Designing a minibinder for an Acinetobacter Imm8 protein

The target is an Imm8 family immunity protein from Acinetobacter, possibly a single domain of it.

Target sequence: MKPVLKEIYSLEIDESLENYIPEEEDNFEIFVRLMIGFEDNDSADSYDITICTPKWIQARCDYENIILGKSLLIVCKYDYSMILNGIKDKIYHIQGSKWHDIAIQISRLAEWEYEGYH

Starting binder, 74 residues: GFSRARIDELYKQFVKLAKKLKREGLSPEEVAEIERLARLLQEEFRKAGNPAAVRAPRRLFLRKWRDVQARLAQ

Predicted structure:
């Protein structure tokens, strides 16, 4: 069975991510929520990811000294089509026999809302 | 339990003021409002405990709140 990206949005951005234009295309950080489920089902889990640029990371690192790189999607500039297609491509190659197996693989790139649940 | 919809709504309002602070500063009324939103968010995260659904939002909020506090102290 294969995961399908059903929705991508940010609580930080009033417009859609497709229409969003950061003040600096190469210096930003946005919190993004991915809704991912099965093609034949309306259900989806949320997976949280931060999309950011090397310039933003450098500025943050100058302040914090150490940044843990969990659930970061590092891009050189804001390009919605590139970001969307890149995420879809990474998800498309994920396969498993049960949803839990798929969700664990997605968790390698994003924070799964049910991680650690039994 | 906790309300993810309420956390999301409070976070949207908090971020709007945090962006305004960075861009142009806040009025005294707006400073009181962002501080109120931060207190409400902290309370909602406390009610939630530590389920996976709030771990990333909480971590992000705490980092942004620290940045806001540093700017307000200037």
């Amino acid at each position: 069975m294969k995961p399908v990206l059903k929705e991508i949005y940010s609580l930080e951005i009033d417009e859609s991510l497709e229409n969003y234009i950061p003040e600096e295309e190469d210096n930003f950080e946005i919190f993004v929520r991915l809704m991912i489920g099965f093609e034949d089902n309306d259900s989806a889990d949320s997976y949280d990811i931060t999309i950011c640029t090397p310039k933003w990371i450098q500025a943050r690192c100058d302040y914090e000294n150490i940044i843990l790189g969990k659930s970061l999607l590092i891009v050189c500039k804001y390009d919605y089509s590139m970001i969307l297609n890149g995420i879809k491509d990474k998800i498309y190659h994920i396969q498993g026999s049960k949803w839990h197996d798929i969700a664990i693989q997605i968790s390698r790139l994003a924070e799964w809302e049910y991680e650690g649940y039994h | 339990g906790f309300s993810r919809a309420r956390i999301d709504e409070l976070y949207k309002q908090f971020v709007k003021l945090a962006k305004k602070l960075k861009r142009e500063g806040l009025s005294p009324e707006e400073v009181a409002e962002i501080e109120r939103l931060a207190r409400l968010l902290q309370e909602e995260f406390r009610k939630a405990g530590n389920p996976a659904a709030v771990r990333a939002p909480r971590r992000l909020f705490l980092r942004k709140w620290r940045d806001v506090q540093a700017r307000l102290a200037q």

The target's site spans strands bearing E29, F31, R33, S46 and D48, loops that include L11, E12 and E111 to Y117, and a helix bearing W56, R60, Y63 and E64. It is largely acidic, with scattered hydrophobic and basic side chains. The binder meets it with helix 1, helix 3 and the loop before helix 3.

All structures and binding effects here are inferred by computation, not observed. Each candidate carries substitutions in the binder and is compared with the parent sequence, the best design so far.

1. In simulations of the complex, D8Y/D67L is predicted to bind far less favorably than the parent sequence. In the parent, D8 of helix 1 rests against target L11 and forms a salt bridge with target R33, while D67 of helix 3 pairs with target R60. The candidate has no reliable docked position. Neither tyrosine nor leucine can balance an arginine's charge, which may explain the loss.

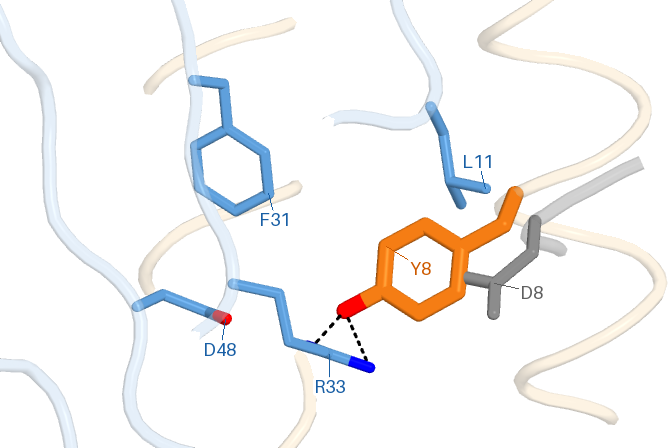
Binder D8Y near target L11, F31, R33 and D48, with the old side chain gray, the new one orange and target residues blue. Throughout, dashed lines are the polar contacts of just the one model drawn; the text follows the consensus of the predictions, so the two can differ.

2. The Y11Q/R59N variant is predicted to bind much less tightly than the parent sequence. Binder Y11, in helix 1, lies against target L11 and E12 and hydrogen-bonds to the latter; binder R59, in helix 3, pairs with target E111. No dependable arrangement emerges for the candidate. Glutamine lacks the ring's broad surface, and asparagine is short and uncharged, so either could be responsible.

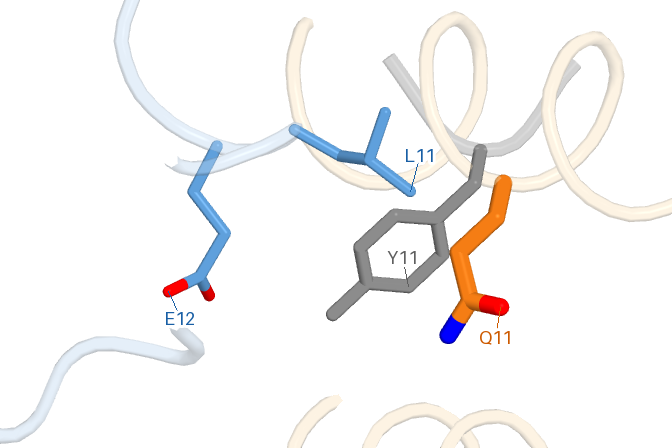
Binder Y11Q beside target L11 and E12.

3. Against the parent sequence, P51Y/R66H is expected to make a far poorer binder. The binder's loop residue P51 only grazes target Y117. Its R66, in helix 3, bridges to target E64, though it also sits near the like-charged target R60. The candidate's placement is uncertain. Histidine, shorter and mostly neutral, probably gives up the bridge, and replacing proline may loosen the loop.

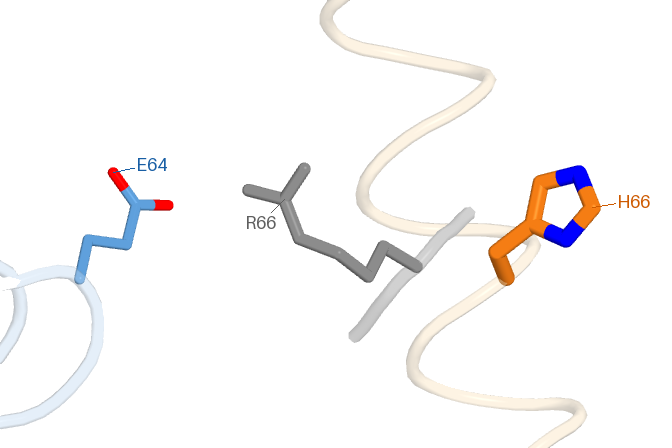
Binder R66H near target E64, with the variant overlaid on the parent's pose.

4. When modelled with the target, K19Y/R63H binds much less favorably than the parent sequence. Binder K19, in helix 1, donates a hydrogen bond to the backbone of target E12. Binder R63, in helix 3, pairs with target E29 and leans on target W56, despite the nearby positive charge of target R60. The candidate finds no convincing fit, plausibly because two flexible cations beside acidic residues give way to stiffer, largely neutral rings.

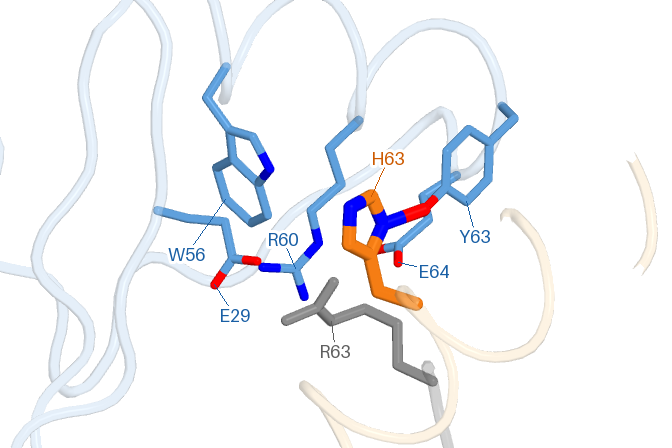
Binder R63H among target E29, W56, R60, Y63 and E64.

5. Predicted binding is far weaker for R4H/P57E than for the parent sequence. Binder R4, in helix 1, hydrogen-bonds to target S46 and pairs with target E113, while lying close to target R33. Binder P57, in helix 3, sits on target F31. The candidate cannot be placed with confidence. Histidine may fall short of arginine's partners, and glutamate would bring a charge onto a hydrophobic ring.

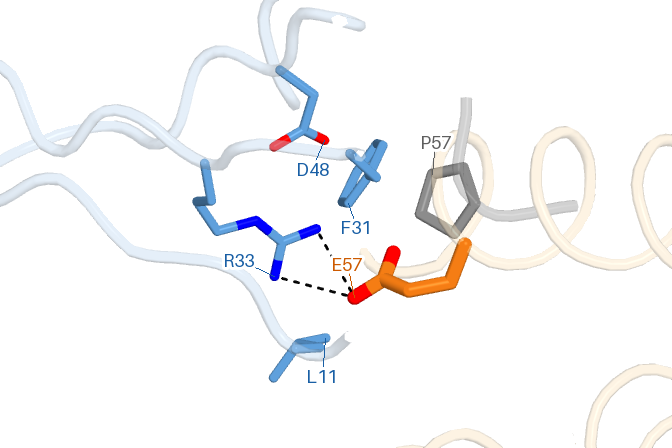
Binder P57E with target L11, F31, R33 and D48.

6. A53S/A70E is predicted to improve on the parent sequence. In the binder's loop, S53 keeps both of alanine's interactions with target E113: side-by-side packing and a hydrogen bond between backbones. In helix 3, A70 has no lasting contact, whereas the longer E70 reaches target Y63 and hydrogen-bonds to it. A carboxylate is a good acceptor for a tyrosine hydroxyl, although the two substitutions are not tested separately. This candidate becomes the parent.

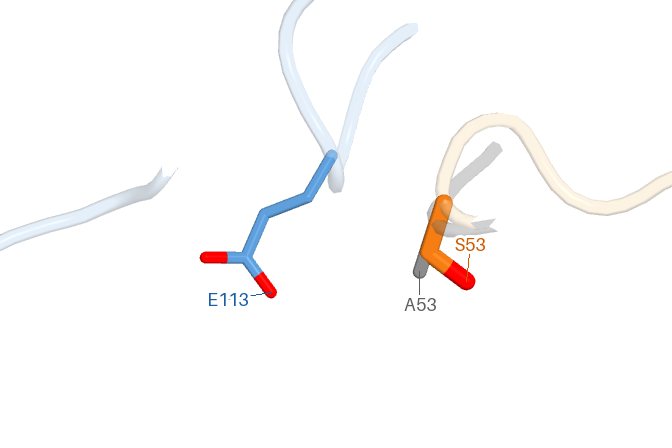
Binder A53S beside target E113.

7. In the modelled complex, A52L/R59Q binds far less favorably than the new parent sequence. Binder A52 nestles against target E113 and E115, but leucine lies against E115, G116 and Y117 instead. Q59 loses arginine's bridge to target E111. Binder R55 and A56 pick up E111, with R55 also nearing the positive target K70, while binder S53 and P57 lose their packing on target E113 and F31. The larger residue may be displacing the loop, adding to the cost of the missing charge.

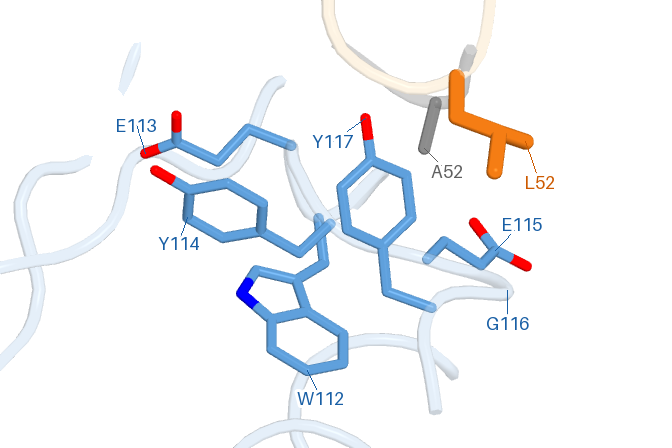
Binder A52L against the target loop from W112 to Y117.

8. The D8S/P57L variant is expected to hold the target much less tightly than the parent sequence. Binder S8 still touches target L11 but loses the bridge to target R33, and L57 only brushes target F31, where proline packs. Binder S53 also loses its packing on target E113. A new bridge between binder R23 and target E23 apparently does not compensate. Leucine's poor contact suggests that hydrophobicity alone is not enough at position 57.

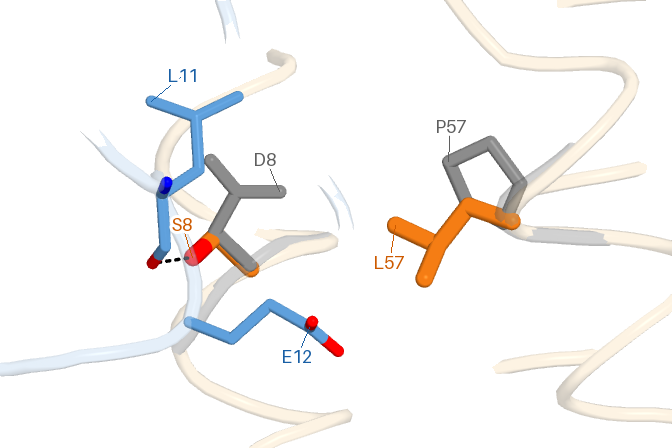
Binder P57L and D8S, with target L11 and E12 drawn and the parent overlaid on the new pose.

9. Relative to the parent sequence, Y11W/R59K is predicted to be a much poorer binder. Binder W11 still covers target L11 and E12, but tyrosine's hydrogen bond to E12 is gone. Binder K59 stays positive yet has no lasting contact with target E111. Both substitutions look conservative, but these sites may need the tyrosine hydroxyl and the reach of arginine's broad guanidinium group.

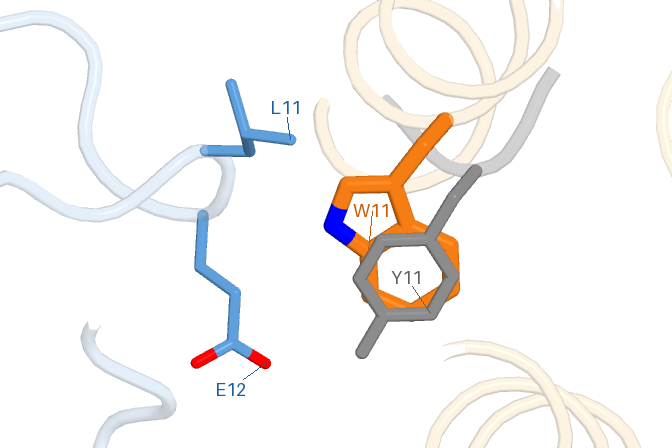
Binder Y11W beside target L11 and E12.

10. The modelled V15F/A52L complex is far less favorable than that of the parent sequence. In binder helix 1, F15 rests on target E12 as valine does, gaining no partner for its extra bulk. Binder L52 again leaves target E113 for G116 and Y117 while keeping E115. Both leucine candidates share this shift and a large predicted loss, which hints that position 52 has little room.

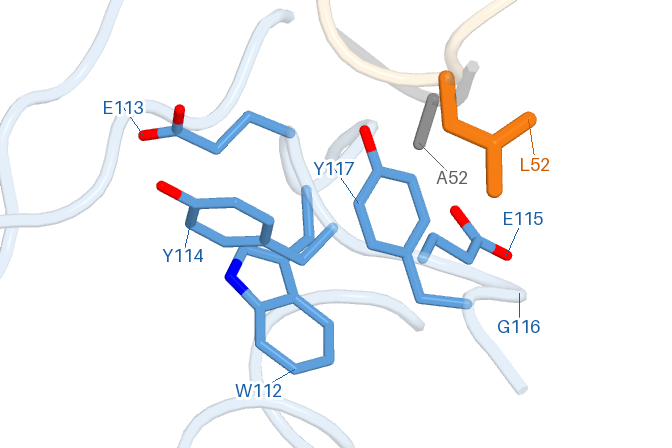
Binder A52L alongside target residues W112 to Y117.

11. V15F/R55W is computed to bind much less tightly than the parent sequence. Binder F15 again keeps the contact with target E12. In helix 3, binder R55 skims target E111 and E115, while tryptophan skims only E111. These small contact changes do not explain so large a loss. Removing a positive charge near two glutamates may matter, as may the bulk of either ring.

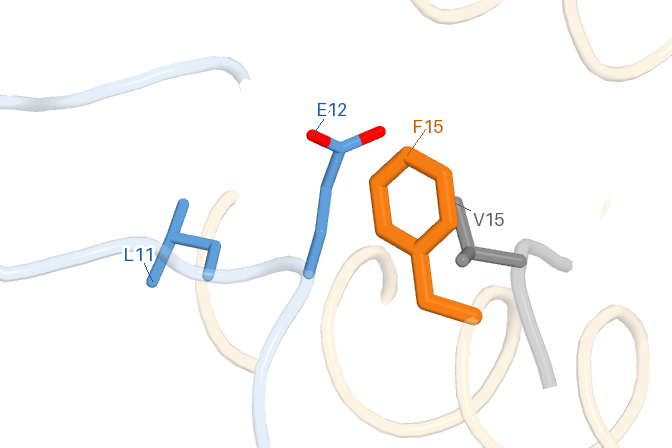
Binder V15F near target L11 and E12.

12. Against the parent sequence, A52G/D67E leaves predicted binding about unchanged. Binder G52 trades alanine's packing on target E113 and E115 for glancing contacts with those residues, W112 and Y117, while binder P51 settles against target Y117. Neither aspartate nor glutamate at binder position 67 has a persistent partner in this comparison. Shrinking residue 52 seems easier to accommodate than enlarging it. The parent is retained.

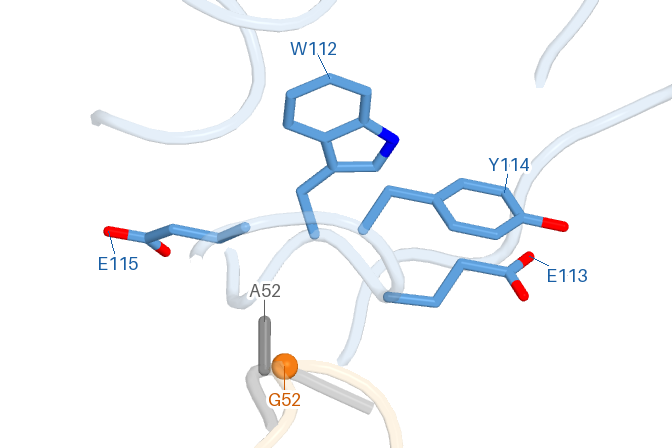
Binder A52G next to target W112, E113, Y114 and E115.

13. P51R/P57M is predicted to bind more favorably than the parent sequence. Binder R51 lightly touches target Y117, where proline has no stable contact, and M57 maintains the packing on target F31. The larger changes lie nearby. Binder R55 now bridges to target E111 and E115, binder A56 moves from target F31 and D48 to E111, and binder A52 loses its packing on target E113. Replacing two prolines may let the loop and helix 3 settle against the acidic loop, with flexible methionine adapting to the ring. Both substitutions are carried forward.

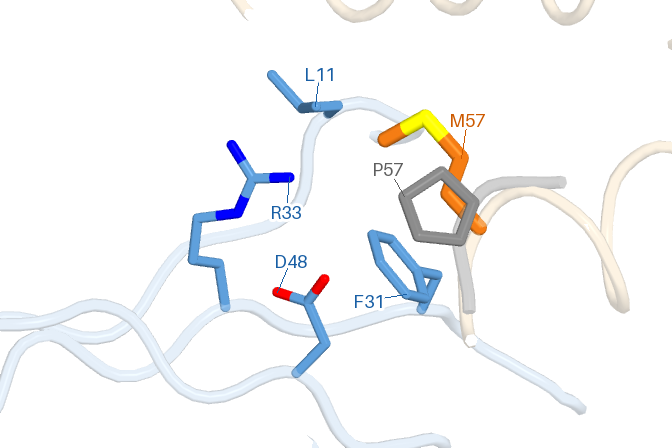
Binder P57M with target L11, F31, R33 and D48.

14. The S53A/D67E variant is predicted to bind about as tightly as the parent sequence. Binder A53 preserves the packing and backbone hydrogen bond with target E113, as expected of a bond that needs no hydroxyl. Binder D67 pairs with target R60 in this parent, and glutamate loses that bridge, while binder A56 regains target F31. Serine thus appears dispensable, pointing tentatively to E70 as the source of the gain in candidate 6. The parent stays as it is.

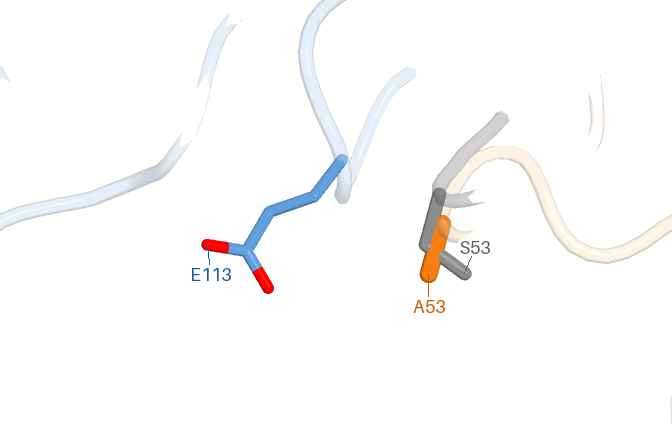
Binder S53A beside target E113.

15. Compared with the parent sequence, L60V/Q69E is expected to be a better binder. Both positions lie in helix 3. Binder V60 packs on target F31 as leucine does, and binder A56 returns to that ring. Residue 69 has no sustained target contact before or after, but binder R66 no longer sits close to target R60. The smaller valine may allow a snugger fit, and E69, one turn from R66, may draw it away from that repulsion. This candidate becomes the parent.

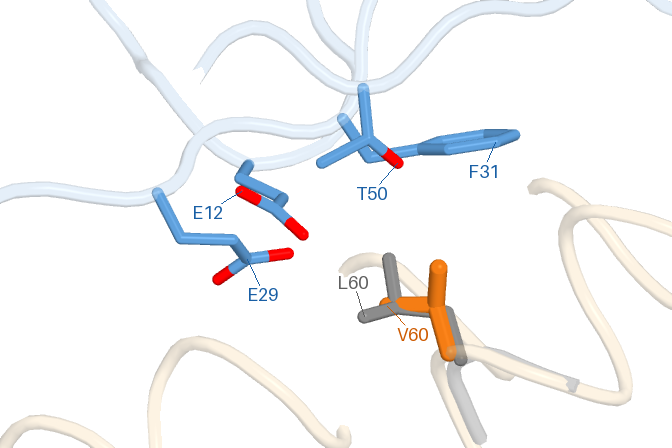
Binder L60V among target E12, E29, F31 and T50.

16. When simulated with the target, R4N/A52I is computed to bind far less favorably than the parent sequence. In the parent, binder R4 engages target S46 and E113, and binder A52 touches target E115. The candidate has no trustworthy docked arrangement. Asparagine cannot supply the salt bridge, and branched isoleucine may crowd the loop, so the parent is kept.

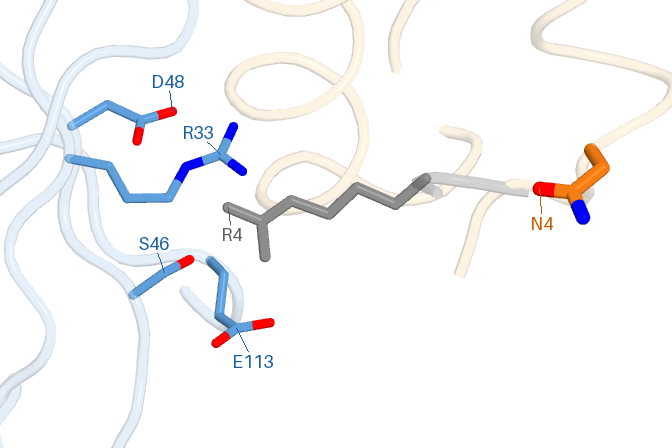
Binder R4N near target R33, S46, D48 and E113, with the variant overlaid on the parent's pose.

The best design overall is candidate 15, which carries P51R/A53S/P57M/L60V/Q69E/A70E. It is predicted to bind far better than the starting binder, with a confidently modelled interface.

Final sequence: GFSRARIDELYKQFVKLAKKLKREGLSPEEVAEIERLARLLQEEFRKAGNRASVRAMRRVFLRKWRDVEERLAQ

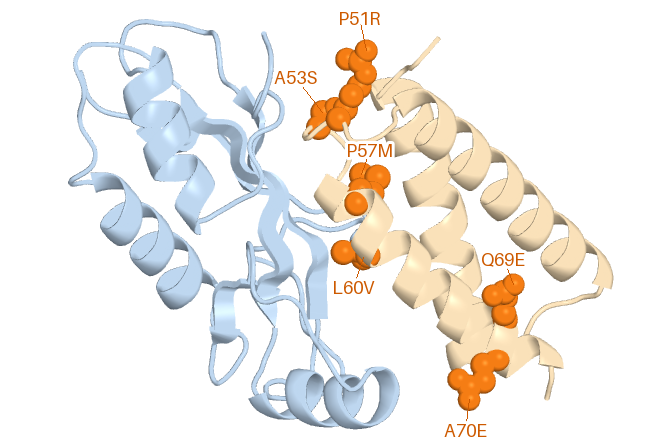
The final complex, with the target pale blue, the binder pale orange and side chains that differ from the start as orange spheres.

What does this target want? Because the substitutions come in pairs, preferences at single positions remain inferences. The predictions favor long, positive side chains facing the target's acids: binder R4 at E113, R55 at E111 and E115, R59 at E111, R63 at E29, K64 at E12 and E29, and R66 at E64. Binder acids serve elsewhere, with D8 at target R33, E70 at target Y63 and, less critically, D67 at target R60.

They also favor modest nonpolar residues over target F31, namely binder A56, M57 and V60. Along target L11 and E12, binder Y11 offers both a ring and a hydroxyl, supported by V15 and K19. Small residues suit the binder's loop, with alanine or glycine at 52 and alanine or serine at 53.

The substitutions to avoid are those seen in candidates with large predicted losses: bulk at binder positions 15 and 52, glutamate or leucine at 57, loss of the acid at 8 or the tyrosine at 11, and replacement of the interface arginines, even by lysine at 59.